Sequence edits in a minibinder for a bacterial winged helix-turn-helix domain

The target is a winged helix-turn-helix domain-containing protein from Bacteria, and the binder is a minibinder of 74 residues.

Target sequence: RLQARWKDKPIALMPNEYRLLRYLMEQPGHVFSRGQLIAALGKNEQPIDERTVDAWVSRLRRALRDVGAGYPLRTVRSLGYVLDKP

Starting binder sequence: MSERERIRRRIEAMKRRVERMMDIALSRREYLEERLRRNPGSKEVKREIDITDDIYDRLIDILEILFRMLYALQ

Structure prediction before any mutation:
């Protein structure tokens, strides 16, 4: 069962949001473009687009806020998204 | 132009407006993140970020409805 945690609290994530978080956590501080995220996470047969990535980011931000993890997932205008280093 | 085609054009115009609002919210989010970096304890900035994120979630919901309406018109 896929599960991410913040200070021993489970983060309530759907599978694609978990995949996004795990991917971002492998390279903290690295700015990923929407295109890079599409390429990395679009492994099912259904095509994904930039708005799908934006929706996953939005849901992940909500989950992080809900567990008290603050605002580590940032938007970098014209470049994409970055998860801050712990 | 058919009634179906007229309805489709109106839905596409609404979709473009929602997408512009989403872009504005993302730009504001980046601005608020910069303000939070300069003042990490600011409760006001954190509240503004939460409001902006909540608005963005609602815009995503609306956009998904508009996509379903366009699909139903095919």
């Amino acid at each position: 069962r896929l599960q991410a945690r913040w200070k021993d609290k489970p983060i309530a994530l759907m599978p694609n949001e978990y995949r996004l978080l795990r991917y971002l956590m492998e390279q903290p501080g690295h700015v990923f473009s929407r295109g890079q995220l599409i390429a990395a996470l679009g492994k099912n047969e259904q095509p994904i687009d930039e708005r799908t990535v934006d929706a996953w980011v939005s849901r992940l931000r909500r989950a992080l806020r809900d567990v008290g993890a603050g605002y580590p997932l940032r938007t970098v205008r014209s470049l994409g998204y970055v998860l801050d280093k712990p | 132009m058919s009634e179906r085609e007229r309805i489709r054009r109106r839905i596409e115009a609404m979709k473009r407006r929602v997408e512009r609002m989403m872009d504005i919210a993302l730009s504001r989010r980046e601005y608020l993140e910069e303000r939070l970096r300069r003042n990490p304890g600011s409760k006001e900035v954190k509240r503004e970020i939460d409001i902006t994120d909540d608005i963005y979630d609602r815009l995503i919901d609306i956009l998904e409805i508009l996509f379903r309406m366009l699909y139903a018109l095919q």

Everything below, structures and outcomes alike, is computed; no binding has been measured in an assay. The site on the target is rich in positive charge. Its helices contribute Arg51, Asp54, Ala55, Ser58, Arg59, Arg61, Arg62 and Arg65, its strands Leu73, Arg74, Thr75, Val76 and Tyr81, and its loops Tyr71, Arg77, Ser78 and Leu79. Two binder helices cover this surface. In the starting model, binder acids Asp23, Glu30, Glu33, Asp50, Asp54, Asp57 and Asp61 form salt bridges with target arginines, while binder Leu36, Lys46 and Ile49 lie against target Tyr71. Each design below changes one binder residue in the working design, meaning the best design so far. An edit is carried forward only if the resulting design is predicted to be better.

The first edit is Asp57Glu, in the second binder helix. Asp57 hydrogen-bonds to target Ser58 and forms a salt bridge with target Arg59. Binding to the target under Asp57Glu is predicted to be improved, and the edit is carried forward. Glu57 now pairs with target Arg62 and rests against it, while binder Asp61 loses its salt bridge with target Arg59. The acid is kept, and its extra length probably helps it reach a different arginine.

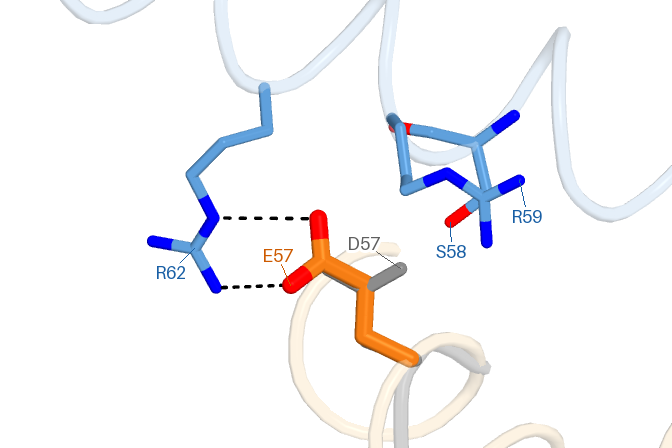
Close-up of Asp57Glu, with the old side chain in gray, the new one in orange, and target residues Ser58, Arg59 and Arg62 in blue. Throughout, dashed lines are the polar contacts of just the one model drawn; the text counts only contacts that most of the models share.

The next edit is Glu33Asp, in the first binder helix. Glu33 forms a salt bridge with target Arg61, lies against target Arg74 and hydrogen-bonds to the backbone of target Thr75. The binder is changed by Glu33Asp, and what follows for binding is a predicted enhancement; the edit joins the working design. Asp33 keeps all three contacts. Elsewhere, binder Leu26 meets target Leu79, binder Glu30 meets target Thr75, and binder Glu64 pairs with target Arg59. The gain may come from these neighbors, since the contacts at position 33 do not account for it.

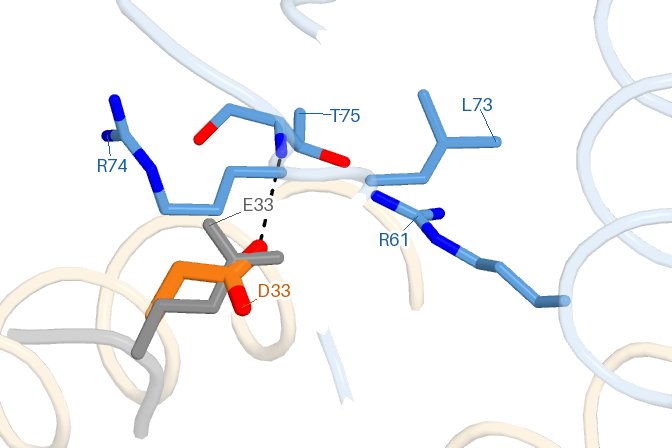
Close-up of Glu33Asp, with target residues Arg61, Leu73, Arg74 and Thr75.

Asp50Glu alters the second helix. Asp50 forms a salt bridge with target Arg65, hydrogen-bonds to target Tyr71 and touches both residues. From what the model says, Asp50Glu likely diminishes binding, and by a large margin, so Asp50 stays. Glu50 still touches both residues and keeps the hydrogen bond to Tyr71, and its backbone hydrogen-bonds to Arg65, but the salt bridge is gone. The longer acid seems to suit this spot poorly, and the lost charge pairing is a likely part of the cost.

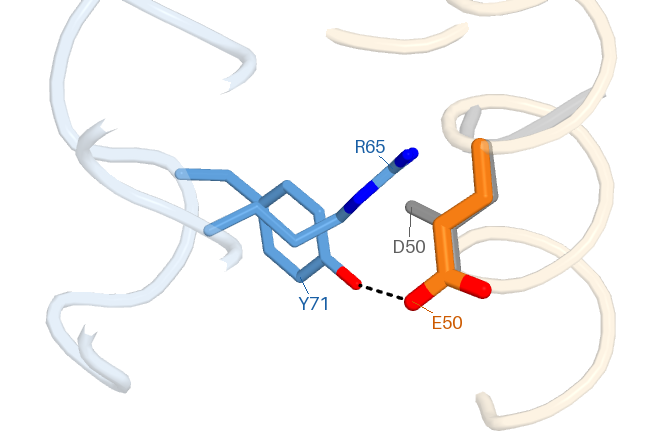
Close-up of Asp50Glu, with target residues Arg65 and Tyr71.

Glu30Asp shortens an acid in the first helix. Glu30 lies against target Thr75 and Val76 and hydrogen-bonds to the backbone of target Arg77. Binding to the target under Glu30Asp is predicted to be impaired, and the working design is unchanged. Asp30 keeps the backbone hydrogen bond and the contact with Thr75, but touches Arg77 instead of Val76. Binder Leu26 also loses target Leu79, and binder Arg37 loses target Arg74. The shorter side chain may simply cover less of the strand.

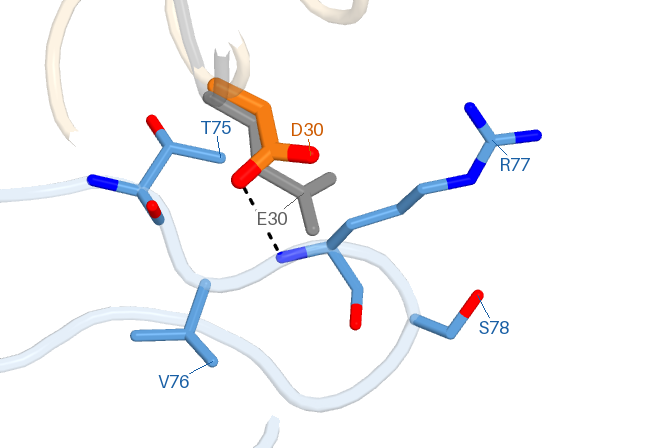
Close-up of Glu30Asp, with target residues Thr75, Val76, Arg77 and Ser78.

Ile60Val trims a hydrophobic residue in the second helix. Ile60 sits against target Ala55. The binder is changed by Ile60Val, and what follows for binding is a predicted impairment; isoleucine is retained. Val60 still meets Ala55, though binder Leu26 no longer reaches target Leu79. Valine is smaller, so it probably fills the space beside Ala55 less fully.

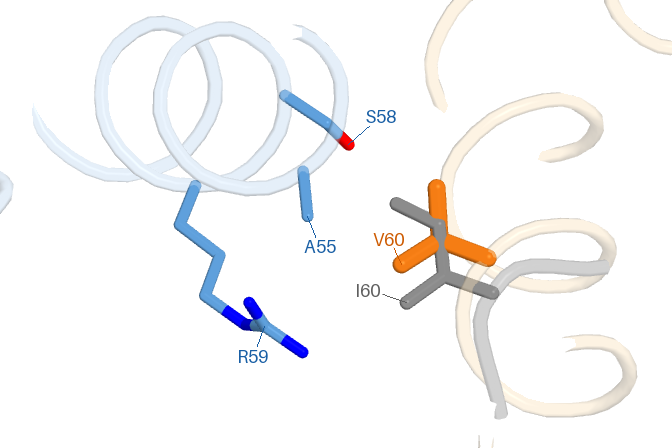
Close-up of Ile60Val, with target residues Ala55, Ser58 and Arg59.

Lys46Ile replaces a charged residue in the second helix with a hydrophobic one. Lys46 lies along target Tyr71. From what the model says, Lys46Ile likely diminishes binding, and lysine remains. Ile46 touches the same tyrosine, and the only recorded loss is the contact between binder Leu26 and target Leu79. The contacts at position 46 do not explain the result.

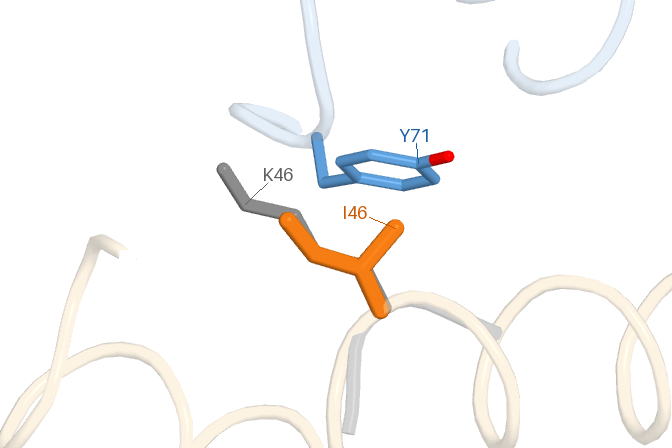
Close-up of Lys46Ile, with target residue Tyr71.

Ile49Val is a similar trim, one turn further along the second helix. Ile49 also rests on target Tyr71. Binding to the target under Ile49Val is predicted to be impaired, and the edit is dropped. Val49 keeps the tyrosine contact, and binder Leu26 even gains one with target Thr75. The smaller side chain probably offers the aromatic ring less hydrophobic surface.

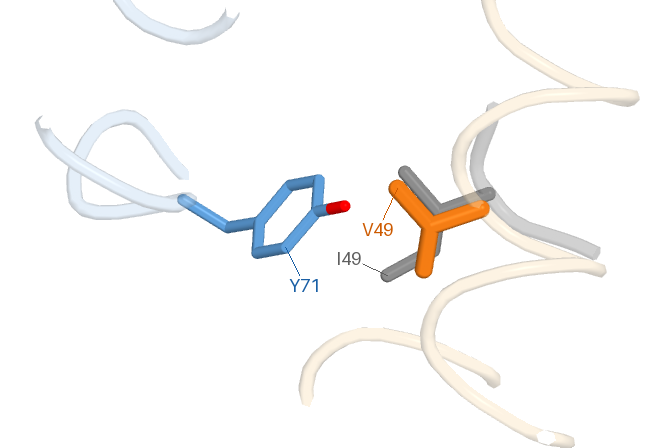
Close-up of Ile49Val, with target residue Tyr71.

Phe67His lies near the end of the second helix, where Phe67 has no steady contact with the target. The binder is changed by Phe67His, and what follows for binding is a predicted enhancement; His67 enters the working design. The histidine makes no steady target contact either. Elsewhere, binder Glu57 gains a salt bridge with target Arg59, and binder Arg37 moves away from target Arg74, which carries the same charge. Both shifts are favorable in charge terms, but how position 67 would cause them is unclear.

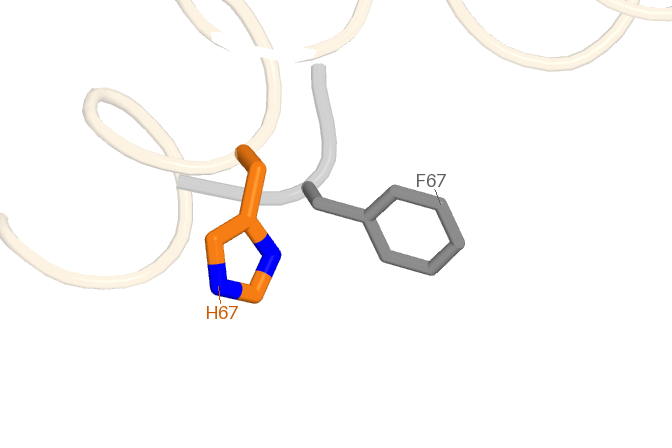
Close-up of Phe67His, where no target residue is close enough to be drawn.

Tyr56Lys puts a positive charge in the second helix. Tyr56 rests against target Asp54 and Ser58. From what the model says, Tyr56Lys likely diminishes binding, and tyrosine stays. Lys56 loses both contacts and sits near target Arg61, while binder Glu30 loses a hydrogen bond to the backbone of target Ser78. Repulsion between like charges, together with the lost aromatic contact, is a plausible reason.

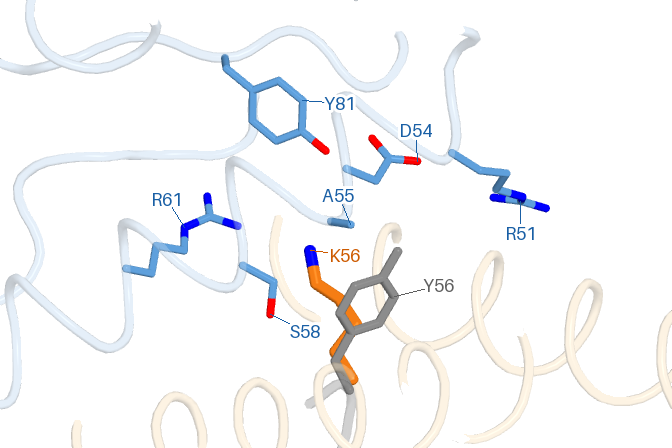
Close-up of Tyr56Lys, with target residues Arg51, Asp54, Ala55, Ser58, Arg61 and Tyr81.

Leu63Tyr enlarges a residue in the second helix. Leu63 lies against target Arg51. Binding to the target under Leu63Tyr is predicted to be preserved, with no clear difference, so the working design keeps leucine. Tyr63 makes only slight contact with Arg51, and binder Glu30 again loses its hydrogen bond to the backbone of target Ser78. The contact at position 63 appears to carry little weight.

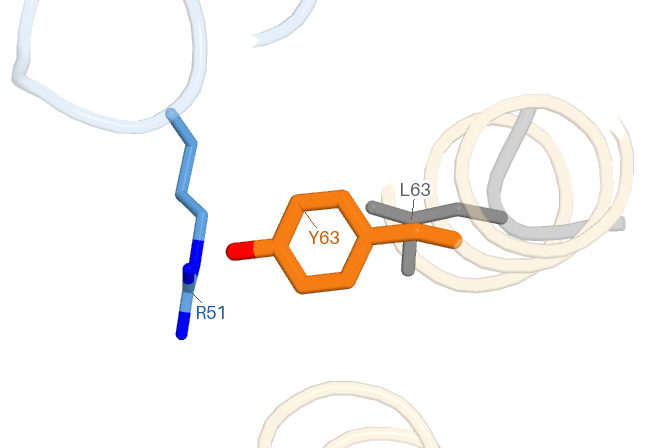
Close-up of Leu63Tyr, with target residue Arg51.

Glu64Leu removes an acid from the second helix. In the working design, Glu64 has no steady contact with the target. The binder is changed by Glu64Leu, and what follows for binding is a predicted impairment; glutamate is kept. Leu64 makes no steady contact either, but binder Glu57 and Asp61 both lose their salt bridges with target Arg59, and binder Arg37 moves up against target Arg74. Losing a negative charge near so many arginines may be unfavorable even without direct contact.

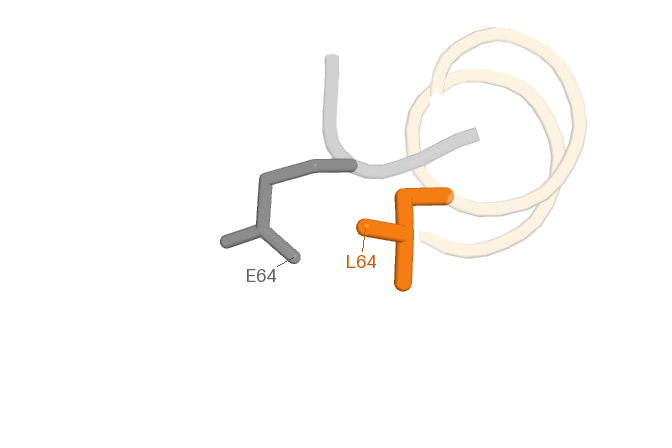
Close-up of Glu64Leu, where no target residue is close enough to be drawn.

Arg29Tyr changes the first helix. Arg29 lies against target Arg61 despite their like charges, and hydrogen-bonds to the backbone of target Leu73. From what the model says, Arg29Tyr likely diminishes binding, and severely, so arginine remains. The model does not settle on a trustworthy placement for this design, which leaves no new contacts to interpret. Loss of the hydrogen bond to Leu73 may contribute.

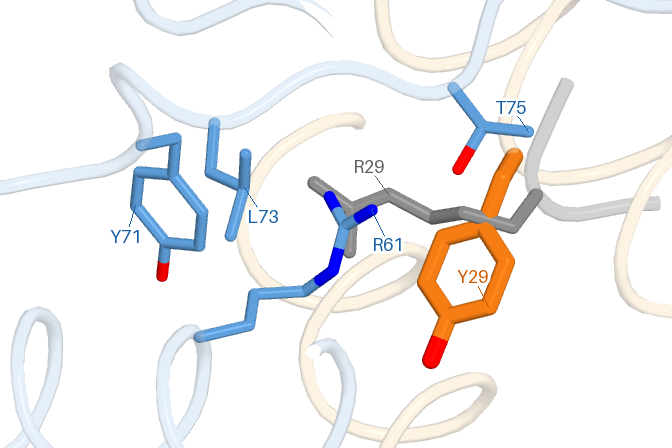
Close-up of Arg29Tyr, with target residues Arg61, Tyr71, Leu73 and Thr75.

Asp23Ser takes a charge out of the first helix. Asp23 forms a salt bridge with target Arg51. Binding to the target under Asp23Ser is predicted to be impaired, and aspartate stays. Ser23 has no steady contact, and binder Glu30 loses its hydrogen bond to the backbone of target Ser78. Serine is neutral and cannot replace the salt bridge, which probably accounts for much of the loss.

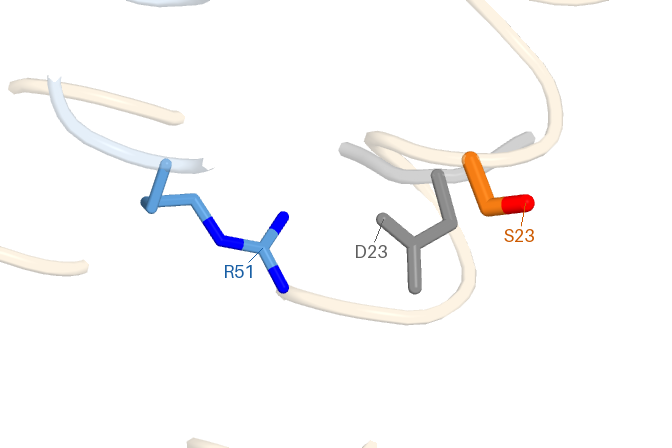
Close-up of Asp23Ser, with target residue Arg51.

Leu26Phe enlarges a hydrophobic residue in the first helix. Leu26 sits against target Asp54. The binder is changed by Leu26Phe, and what follows for binding is a predicted impairment; leucine is retained. Phe26 leaves Asp54 and touches target Arg34, Thr75, Ser78, Leu79 and Tyr81. Binder Tyr56 gains a hydrogen bond to target Asp54, and binder Arg37 comes up against target Arg74. More contact does not bring a better prediction here, and the contacts do not say why.

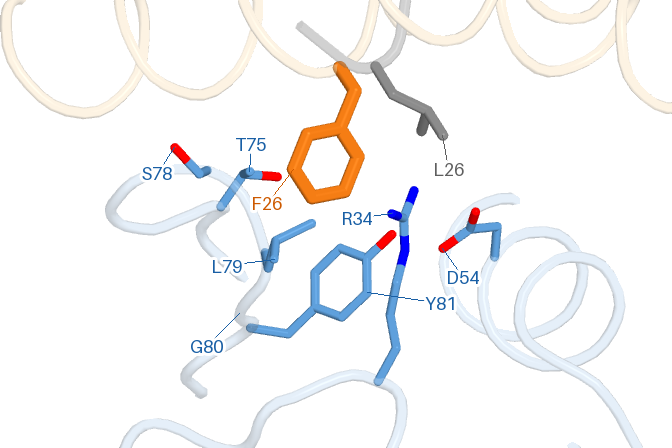
Close-up of Leu26Phe, with target residues Arg34, Asp54, Thr75, Ser78, Leu79, Gly80 and Tyr81.

Asp53Trp places a large aromatic residue in the second helix. Asp53 only grazes target Ser58, Arg61 and Arg65. From what the model says, Asp53Trp likely diminishes binding by a large margin, and the edit is not carried forward. Trp53 rests on target Asp54 and Ser58, and the whole binder adopts a different pose. The bulk of tryptophan, the loss of a negative charge near arginines, or both may be responsible.

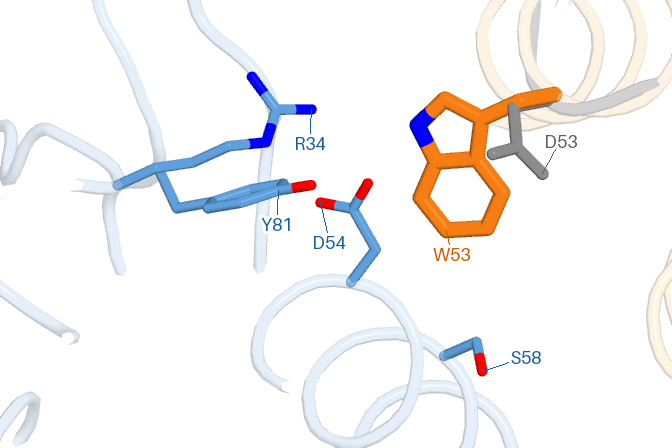
Close-up of Asp53Trp, with the old binder laid onto the new pose and target residues Arg34, Asp54, Ser58 and Tyr81.

Glu30Leu returns to position 30 in the first helix. In the working design, Glu30 touches target Thr75 and Val76 and hydrogen-bonds to the backbone of target Ser78 and Leu79. Binding to the target under Glu30Leu is predicted to be preserved, with no clear gain, so glutamate stays. Leu30 gives up the hydrogen bonds but covers Thr75, Val76 and Arg77, and binder Glu34 gains a salt bridge with Arg77. Hydrophobic contact may offset the lost polar contacts.

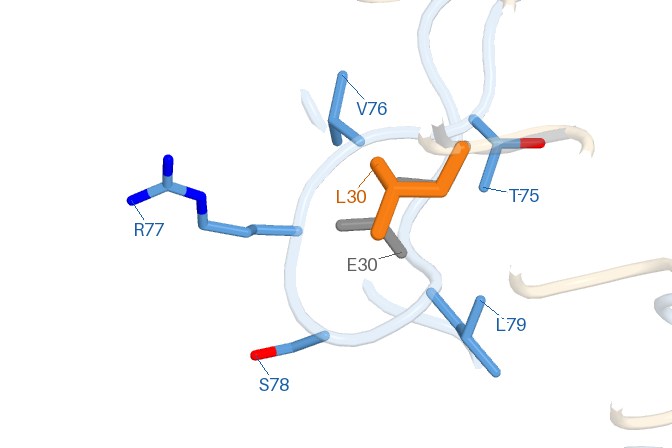
Close-up of Glu30Leu, with target residues Thr75, Val76, Arg77, Ser78 and Leu79.

Asp33Ser revisits position 33. Asp33 forms a salt bridge with target Arg61, lies against target Arg74 and hydrogen-bonds to the backbone of target Thr75. The binder is changed by Asp33Ser, and what follows for binding is a predicted impairment; aspartate stays. Ser33 keeps the hydrogen bond and touches Thr75, but loses both arginines. Binder Arg29 and Glu30 also lose backbone hydrogen bonds, to target Leu73 and Ser78. The missing negative charge is a likely cause.

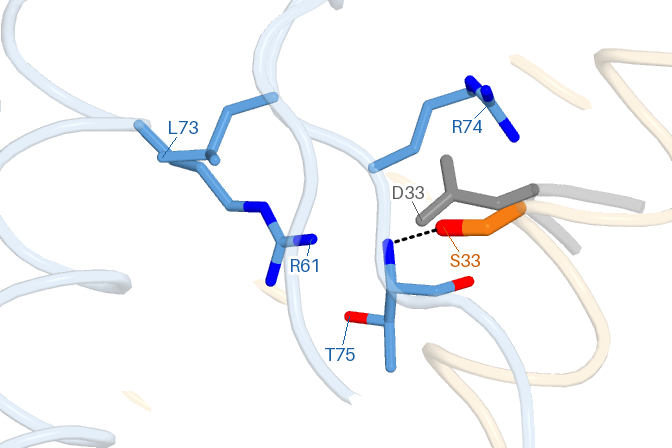
Close-up of Asp33Ser, with target residues Arg61, Leu73, Arg74 and Thr75.

The best design overall is therefore the starting sequence with Asp57Glu, Glu33Asp and Phe67His. Its predicted binding is far better than that of the starting design, and its modelled interface is confident.

Final binder sequence: MSERERIRRRIEAMKRRVERMMDIALSRREYLDERLRRNPGSKEVKREIDITDDIYERLIDILEILHRMLYALQ

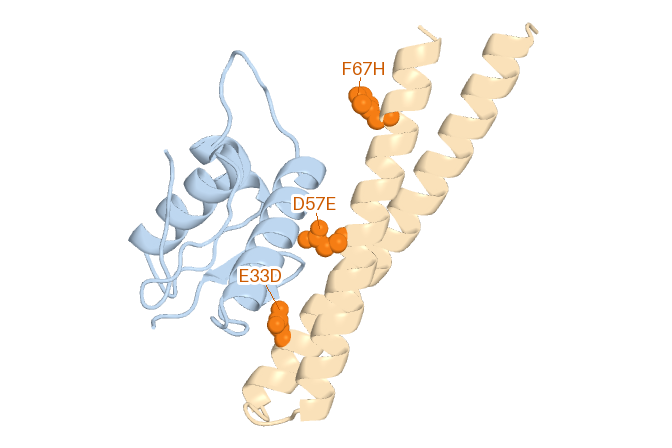
The whole final complex, with the target in pale blue, the binder in pale orange, and the side chains that differ from the start as orange spheres.

Above all, the predictions favor a binder that brings negative charge to this arginine-rich surface, with each acid at a suitable length. Aspartate is preferred at position 50, facing target Arg65 and Tyr71, and at position 33, facing Arg61, Arg74 and Thr75; glutamate is preferred at position 57, near Arg59 and Arg62. Asp23 is best kept for Arg51. Acids at positions 53 and 64 also appear worth keeping although they make little or no direct contact, though only one replacement was modelled at each. Asp54 and Asp61 form salt bridges in the final model but were never varied. Around target Tyr71 and Ala55, the predictions favor the fuller isoleucine over valine at positions 49 and 60, and lysine over isoleucine at position 46. Position 26 favors leucine over phenylalanine, and position 56 favors tyrosine over lysine. Arg29 shows that a positive residue can still be valuable here, perhaps because it also bonds to the target backbone. Position 30 accepts glutamate or leucine but not the shorter aspartate, and position 63 tolerates leucine or tyrosine. Histidine is favored over phenylalanine at position 67, for reasons the contacts leave open. What the predictions advise against is removing acids that face the arginines, adding positive charge at position 56, trimming the isoleucines, and forcing a bulky aromatic residue into position 53.